# Mutational analysis of a nanobody modelled against a GntR family regulator

## The starting design and its target

The starting design was a 124-residue nanobody (VHH) that could not be placed reliably anywhere on its target, a GntR family transcriptional regulator from Micrococcales. The target sequence may represent a single domain of that protein.

Target sequence: MITLDAADPTPPFEQIRRQLTDEIRSGRLAHGYRLPSVRQLAGDLGIAAGTVARAYAELEQQGLLESSRAGTRVGDIAPIAPEALVAARLYAAALKGLGVGLDDAIRAVRVEWTAAT

Starting nanobody: EVQLVESGGGLVQPGGSLRLSCAASGRISNILFMGWYRQAPGKGRELVAGIDADTGATGYADSVKGRFTISRDNAKNTLYLQMNSLRPEDTAVYYCAFELPRETLLPRGDYEYWGQGTLVTVSS

Predicted starting complex, target first:
């Protein structure tokens, strides 16, 4: 599920790259999943094909996508461990219940990750 | 389309036990994640227990660890929550939710499905 936010200063190709990375690394797009063609996704999102092509190329360089004559597919990349994903769901739900925004939720994790515990 | 129906809620005394069930009907392919959520009056909805459908990895909110156990019946697409040592603060409407795989990269699909909830009341 790819959505573009025109109010986000992040360029559209980076928004696409980041969202696909998240979907692949979370396991929502499994290894071998067949992506739409560059032209098809660009048409569906209402953007230039070159924007989608750049995002796909960067993901290929990172090994997250693989291209062939048959099309573009999710590469053989290990997803985030399922235990970590379940923990992240619990954390996100708890903070949302407290009214904590995404940026602060990420900042809190960053702070605790560097603490000696 | 997937429909989830919770059952097993009711009135129970503190220290008691209940077992919630969530039966899924309709067309189900692969499931990514299944969870039990609860919402007490005047509070936000919180995830109390979750299970990764592929590996069976589980997680629990700190408030229920050691008292609640999530499980599933693979053959029946049924999710369970065994609730032991119930406390008044466990009083809430309990919901099950399933997350299914993406079939498209566009936001037209509904990939999260929720039941209508079952009330659990823990009162002395």
């Amino acid at each position: 599920m790819i959505t573009l936010d025109a109010a986000d200063p992040t360029p559209p190709f980076e928004q696409i790259r980041r969202q696909l990375t998240d979907e692949i690394r979370s396991g929502r797009l499994a290894h071998g999943y067949r992506l739409p063609s560059v032209r098809q996704l660009a048409g569906d999102l209402g953007i230039a094909a070159g924007t989608v092509a750049r995002a796909y190329a960067e993901l290929e360089q990172q090994g997250l996508l693989e291209s062939s004559r048959a099309g573009t597919r999710v590469g053989d990349i290990a997803p985030i461990a399922p235990e970590a994903l379940v923990a992240a769901r619990l954390y996100a739900a708890a903070l949302k219940g407290l009214g904590v925004g995404l940026d602060d939720a990420i900042r809190a994790v960053r702070v605790e990750w560097t603490a000696a515990t | 389309e997937v429909q989830l129906v919770e059952s097993g809620g009711g009135l129970v005394q503190p220290g008691g036990s209940l077992r919630l069930s969530c039966a899924a009907s309709g067309r189900i392919s692969n499931i990514l994640f299944m969870g039990w959520y609860r919402q007490a009056p005047g509070k936000g909805r919180e995830l109390v227990a979750g299970i990764d459908a592929d590996t069976g990895a589980t997680g629990y909110a700190d408030s229920v660890k050691g008292r609640f156990t999530i499980s599933r019946d693979n053959a029946k697409n049924t999710l369970y929550l065994q609730m032991n040592s119930l406390r008044p603060e466990d009083t809430a409407v309990y919901y099950c939710a399933f997350e299914l795989p993406r079939e498209t990269l566009l936001p037209r699909g509904d990939y999260e499905y929720w039941g209508q909830g079952t009330l659990v009341t823990v009162s002395s």

All structures and binding effects described here were computed, and would have to be confirmed by experiment. Residues are numbered sequentially along each chain, without an antibody numbering scheme. Each variant was built on and compared with the best design up to that point, called the reference.

## The binder's CDR loops

The first variant, L32F/G59S, enlarged Leu32 in CDR1 and added a side chain at Gly59 in CDR2, neither of which had identifiable target partners. Predicted binding was weaker, and the starting design remained the reference. The variant's placement was also uncertain, leaving no structural basis for blaming either mutation.

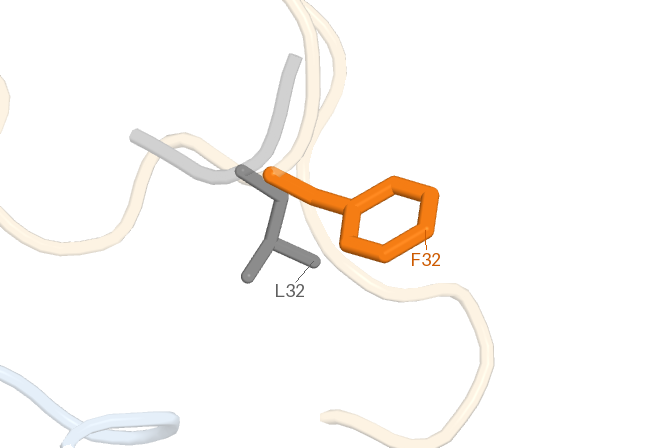
L32F, with the old binder laid onto the new pose and no target residue near enough to draw; close-ups show the old side chain in gray, the new in orange and target residues in blue. Only one of the repeated predictions is pictured each time, with dashes for its possible hydrogen bonds; the text follows the consensus of the predictions, so the two can differ.

L100K put a positive charge in CDR3 in place of Leu100, whose contacts were likewise undefined. This variant was expected to be a stronger binder and became the reference. The complex now had an interpretable arrangement, but Lys100 made no consistent contact with the target, so any benefit was probably indirect.

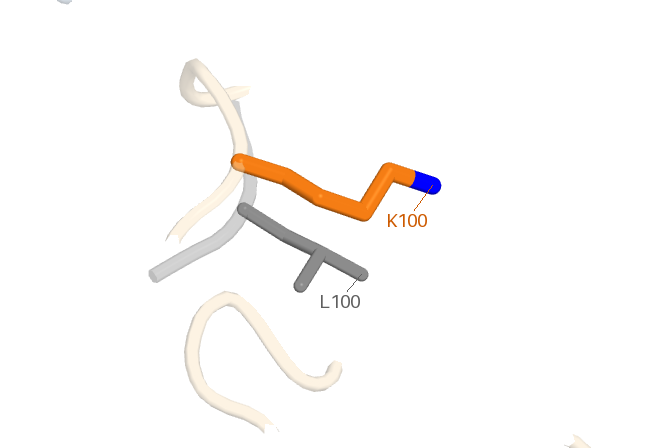
L100K, with no target residue near enough to draw.

R102L removed the charge of CDR3 Arg102, which formed a salt bridge with target Glu23 and a backbone-to-backbone hydrogen bond with target Arg28, despite lying near that residue's positive charge. The mutation was expected to hurt and was dropped. The binder no longer had a well-defined position, suggesting that pairing with Glu23 mattered more than repulsion from Arg28.

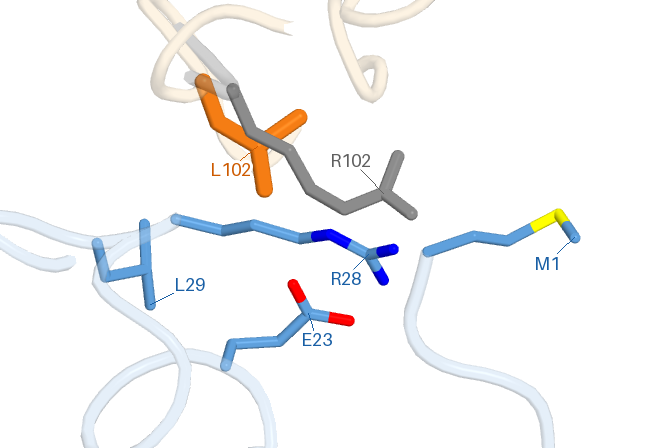
R102L beside target Met1, Glu23, Arg28 and Leu29.

T104S trimmed a methyl group from CDR3 Thr104, which only grazed target Tyr33. Predicted binding was stronger, and the mutation joined L100K in the reference. Ser104 lightly brushed target Met1 and Tyr33, contacts too marginal to explain the gain.

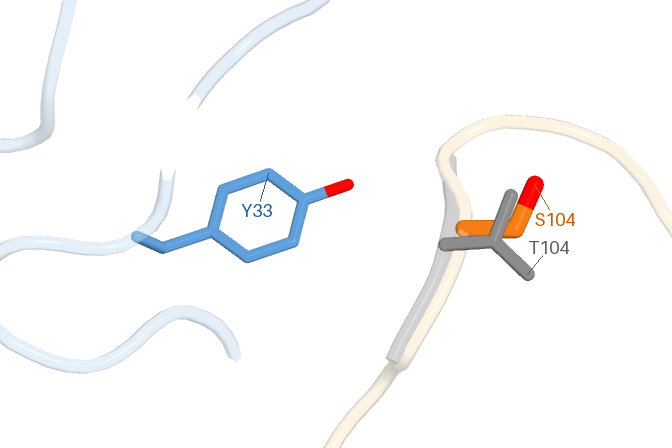
T104S beside target Tyr33.

## Around target Arg28

L32Y/G50N changed CDR1 Leu32, which rested against target Arg28, and CDR2 Gly50, which just reached target Val86. The variant was expected to be a much weaker binder and was discarded. It could not be positioned with confidence. Either larger side chain might have crowded the interface, but this comparison could not separate them.

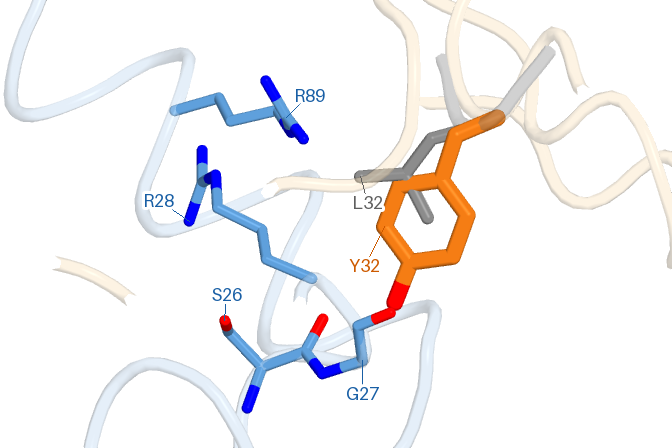
L32Y, with the variant laid onto the earlier design's pose, near target Ser26, Gly27, Arg28 and Arg89.

R102L was then tried on the reference containing Ser104, where binder Arg102 kept its earlier interactions and also lay against target Arg28. This time predicted binding was much weaker, and the arginine stayed. A defined placement was again lost. Leucine can still make backbone hydrogen bonds, so the likelier cause was the loss of the long, charged side chain that reached Glu23.

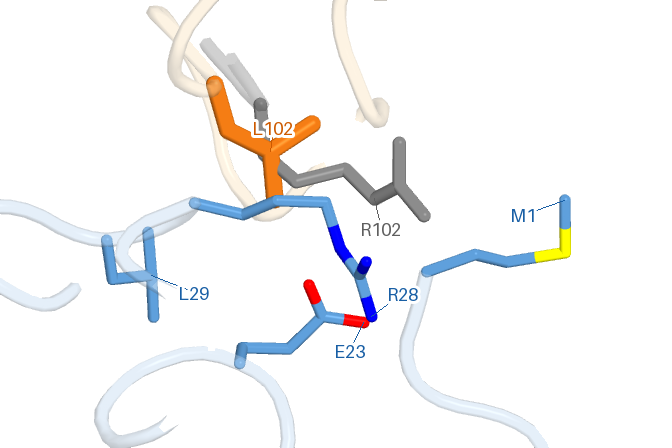
R102L near target Met1, Glu23, Arg28 and Leu29.

L32Y alone replaced the leucine resting on target Arg28 while leaving binder Gly50 intact. It was expected to hurt greatly and was not kept. No dependable binding geometry emerged, showing that tyrosine was enough to disrupt the modelled complex in this background, perhaps because the surrounding loops could not accommodate its ring.

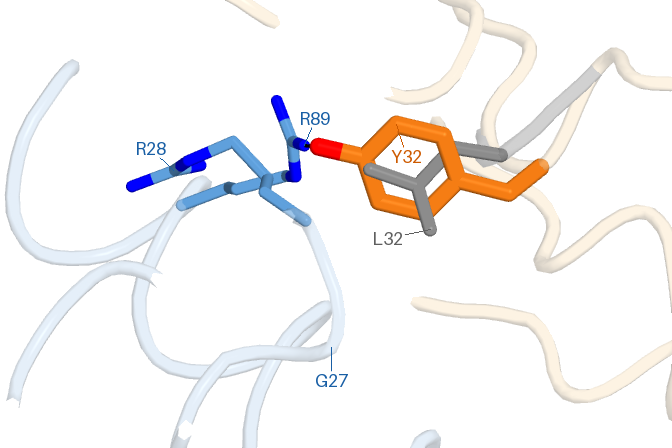
L32Y near target Gly27, Arg28 and Arg89.

## CDR3 and the target's N-terminal region

L105D introduced an acid at CDR3 Leu105, which nestled among target Leu20, Leu29, Pro36 and Leu41 and hydrogen-bonded through its backbone to that of target Ile2. Predicted binding was far weaker, so leucine was retained. The variant had no reliable orientation on the target. Aspartate would have to shed water to enter this nonpolar pocket, with little there to compensate its charge.

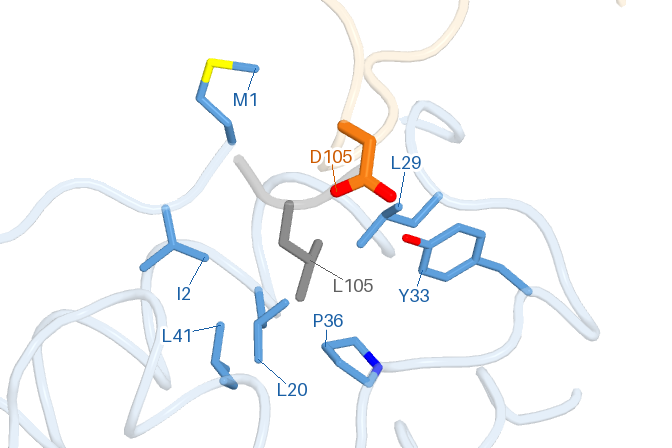
L105D, with the variant laid onto the earlier design's pose, among target Met1, Ile2, Leu20, Leu29, Tyr33, Pro36 and Leu41.

P101R replaced CDR3 Pro101, which made only glancing contact with target Arg28. The mutation was expected to help and was carried forward. Arg101 formed a hydrogen bond to the backbone of target Gly27. Loops often leave carbonyl groups exposed to a long donor such as arginine, although removing proline's backbone constraint may also have contributed.

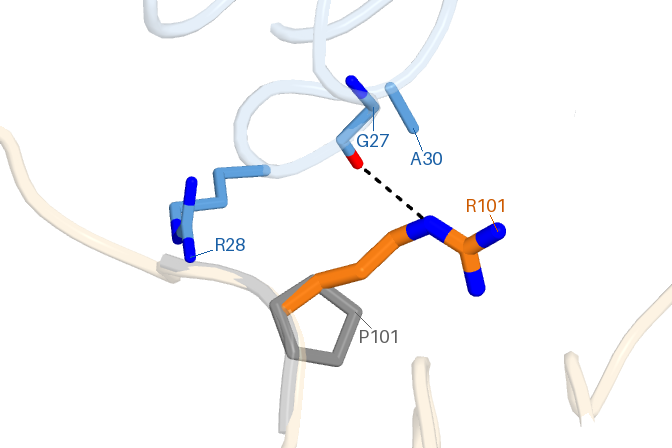
P101R near target Gly27, Arg28 and Ala30.

## The surface around target Arg89

E99L neutralized CDR3 Glu99, which formed salt bridges with target Arg28 and Arg89, linking a loop of the target to one of its helices. The variant was expected to be a weaker binder and was set aside. Leu99 only skimmed Arg89. Binder Leu105 gained packing against target Ile2, but this apparently did not make up for the lost charge pairing.

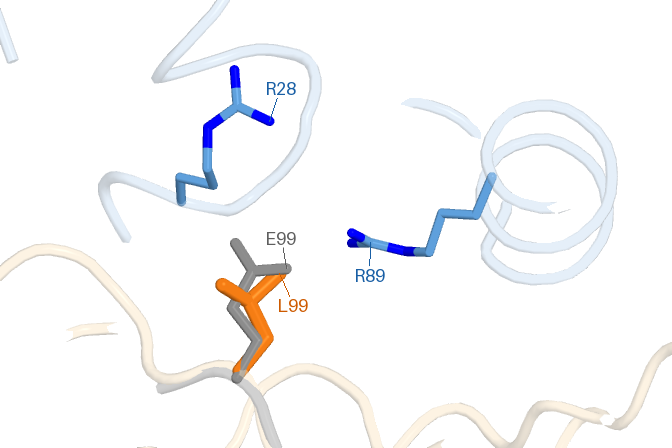
E99L with target Arg28 and Arg89.

F33D placed an acid at CDR1 Phe33, whose ring lay against target Arg89. Predicted binding was much weaker, and the reference stood. Asp33 stayed against Arg89 and formed a salt bridge with it, but binder Glu99 lost its own bridge to that residue. The new acid seems to have competed for an arginine that was already paired, while giving up an aromatic face well suited to it.

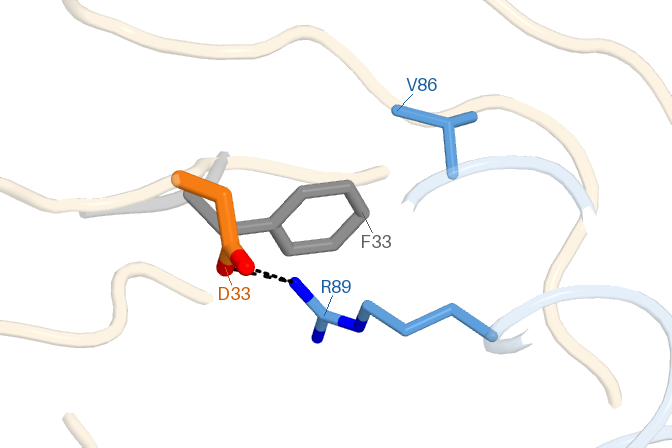
F33D with target Val86 and Arg89.

L32Y/D52I combined mutations at CDR1 Leu32, now touching target Gly27 and Arg28, and CDR2 Asp52, which sat against target Pro82. The pair was expected to help, and both entered the reference. Tyr32 lay along target Ser26, Gly27 and Arg28 and hydrogen-bonded to the Ser26 backbone. Ile52 covered target Pro82 and Val86, a nonpolar patch that plausibly suits isoleucine better than aspartate. Elsewhere, binder Leu105 gained packing with target Ile2, and binder Tyr111 with target Met1.

Because L32Y alone had been strongly unfavorable earlier, its effect appeared to depend on context. Ile52, the intervening Arg101 or both may have made tyrosine acceptable, and neither mutation of the pair could be credited separately.

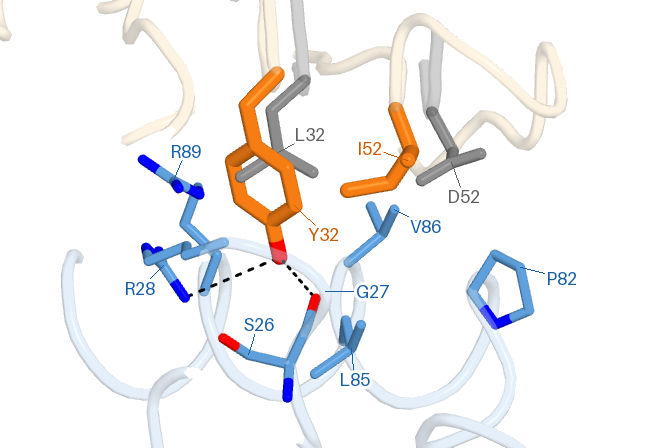
L32Y/D52I with target Ser26, Gly27, Arg28, Pro82, Leu85, Val86 and Arg89.

## The nonpolar pocket and target Met1

L105F enlarged the CDR3 leucine that contacted target Ile2, Leu20, Leu29, Tyr33, Pro36 and Leu41. This variant was expected to be a weaker binder and was not adopted. Phe105 touched Met1, Pro36 and Leu41 but lost the remaining packing and the backbone hydrogen bond to Ile2, while binder Tyr111 lost its packing with Met1. Taken with L105D, this suggested that the pocket selects for shape as well as hydrophobicity.

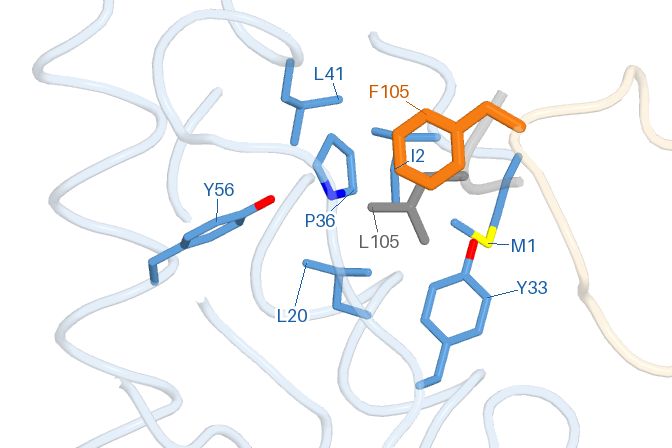
L105F among target Met1, Ile2, Leu20, Tyr33, Pro36, Leu41 and Tyr56.

R108Y exchanged CDR3 Arg108, in fleeting contact with target Met1, for an aromatic residue. Predicted binding was essentially unchanged, and the reference kept its arginine. Tyr108 had no persistent target partner, consistent with a position at the margin of the interface.

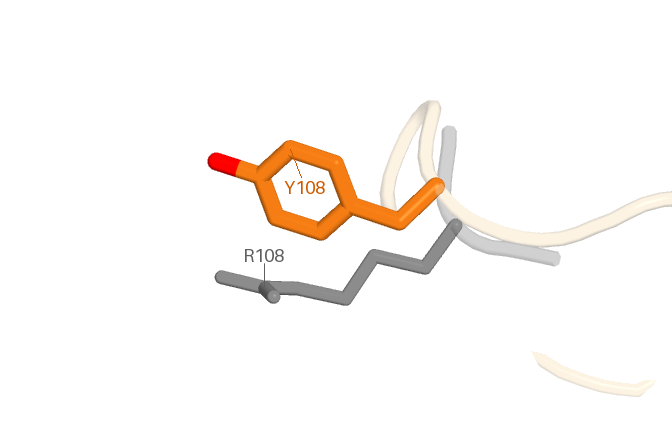
R108Y, with no target residue near enough to draw.

## Target Ser26 to Arg28 and the neighboring Arg89

Y32T shortened the CDR1 tyrosine that lay along target Ser26, Gly27 and Arg28 and hydrogen-bonded to the Ser26 backbone. It was expected to hurt severely and was rejected. The binder's position became uncertain. Threonine also has a hydroxyl, but probably lacked the reach and surface on which this background had come to rely.

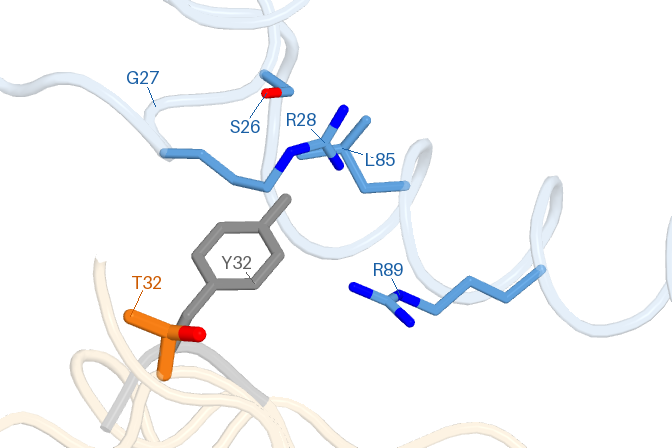
Y32T near target Ser26, Gly27, Arg28, Leu85 and Arg89.

E99H put histidine in place of the CDR3 glutamate that bridged target Arg28 and Arg89. Predicted binding was far weaker, and Glu99 was retained. His99 hydrogen-bonded to Arg89 but formed no salt bridge. Packing was also lost between binder Tyr32 and target Ser26, binder Arg102 and target Glu23, and binder Tyr111 and target Met1. As with E99L, the result pointed to a need for negative charge between the arginines.

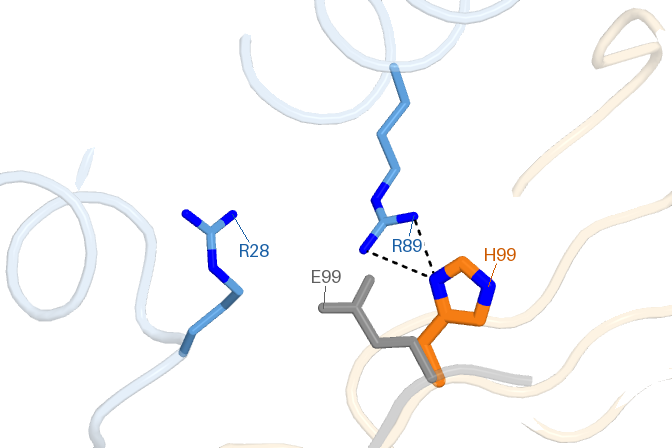
E99H with target Arg28 and Arg89.

## What the target wants from a binder

The best design overall was the reference established by L32Y/D52I, carrying L32Y/D52I/L100K/P101R/T104S relative to the start. It was expected to be a much stronger binder than the starting nanobody, and its interface was modelled with confidence.

Final nanobody: EVQLVESGGGLVQPGGSLRLSCAASGRISNIYFMGWYRQAPGKGRELVAGIIADTGATGYADSVKGRFTISRDNAKNTLYLQMNSLRPEDTAVYYCAFEKRRESLLPRGDYEYWGQGTLVTVSS

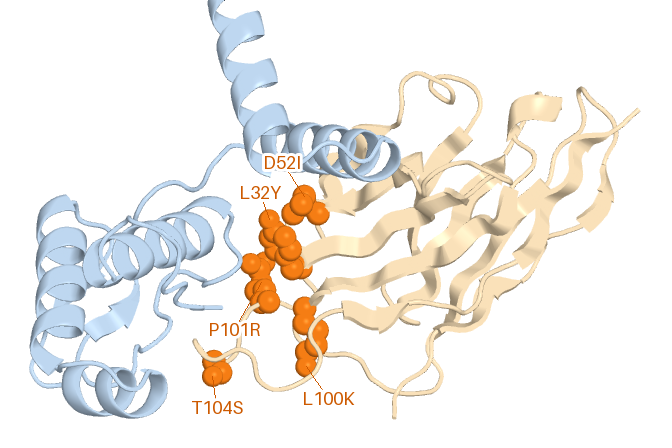
The final complex, with the target in pale blue, the binder in pale orange and side chains that differ from the start as orange spheres.

The predictions favored an interface centered on CDR3, with an acid at binder position 99 between target Arg28 and Arg89, an arginine at 102 paired with target Glu23, and a leucine at 105 in the pocket around target Leu20, Leu29, Pro36 and Leu41. Arginine at 101 added a hydrogen bond to the target's Gly27 backbone. Lys100 and Ser104 were also preferred, for reasons the contacts did not reveal.

In CDR1, the models favored an aromatic residue at 33 against target Arg89. They favored tyrosine at 32 along target Ser26 to Arg28, but only in a background with Arg101 and with Ile52 covering target Pro82 and Val86. Other binder contacts went untested by mutation: framework Leu47 with target Arg89 and Leu90, Thr55 and Ala57 with Pro82, Leu106 with Asp44, and Tyr111 with Met1.

The predictions argued against removing the charge at 99 or 102, placing an acid or a bulky ring at 105, shortening Tyr32 once it was established, and adding a competing acid at 33.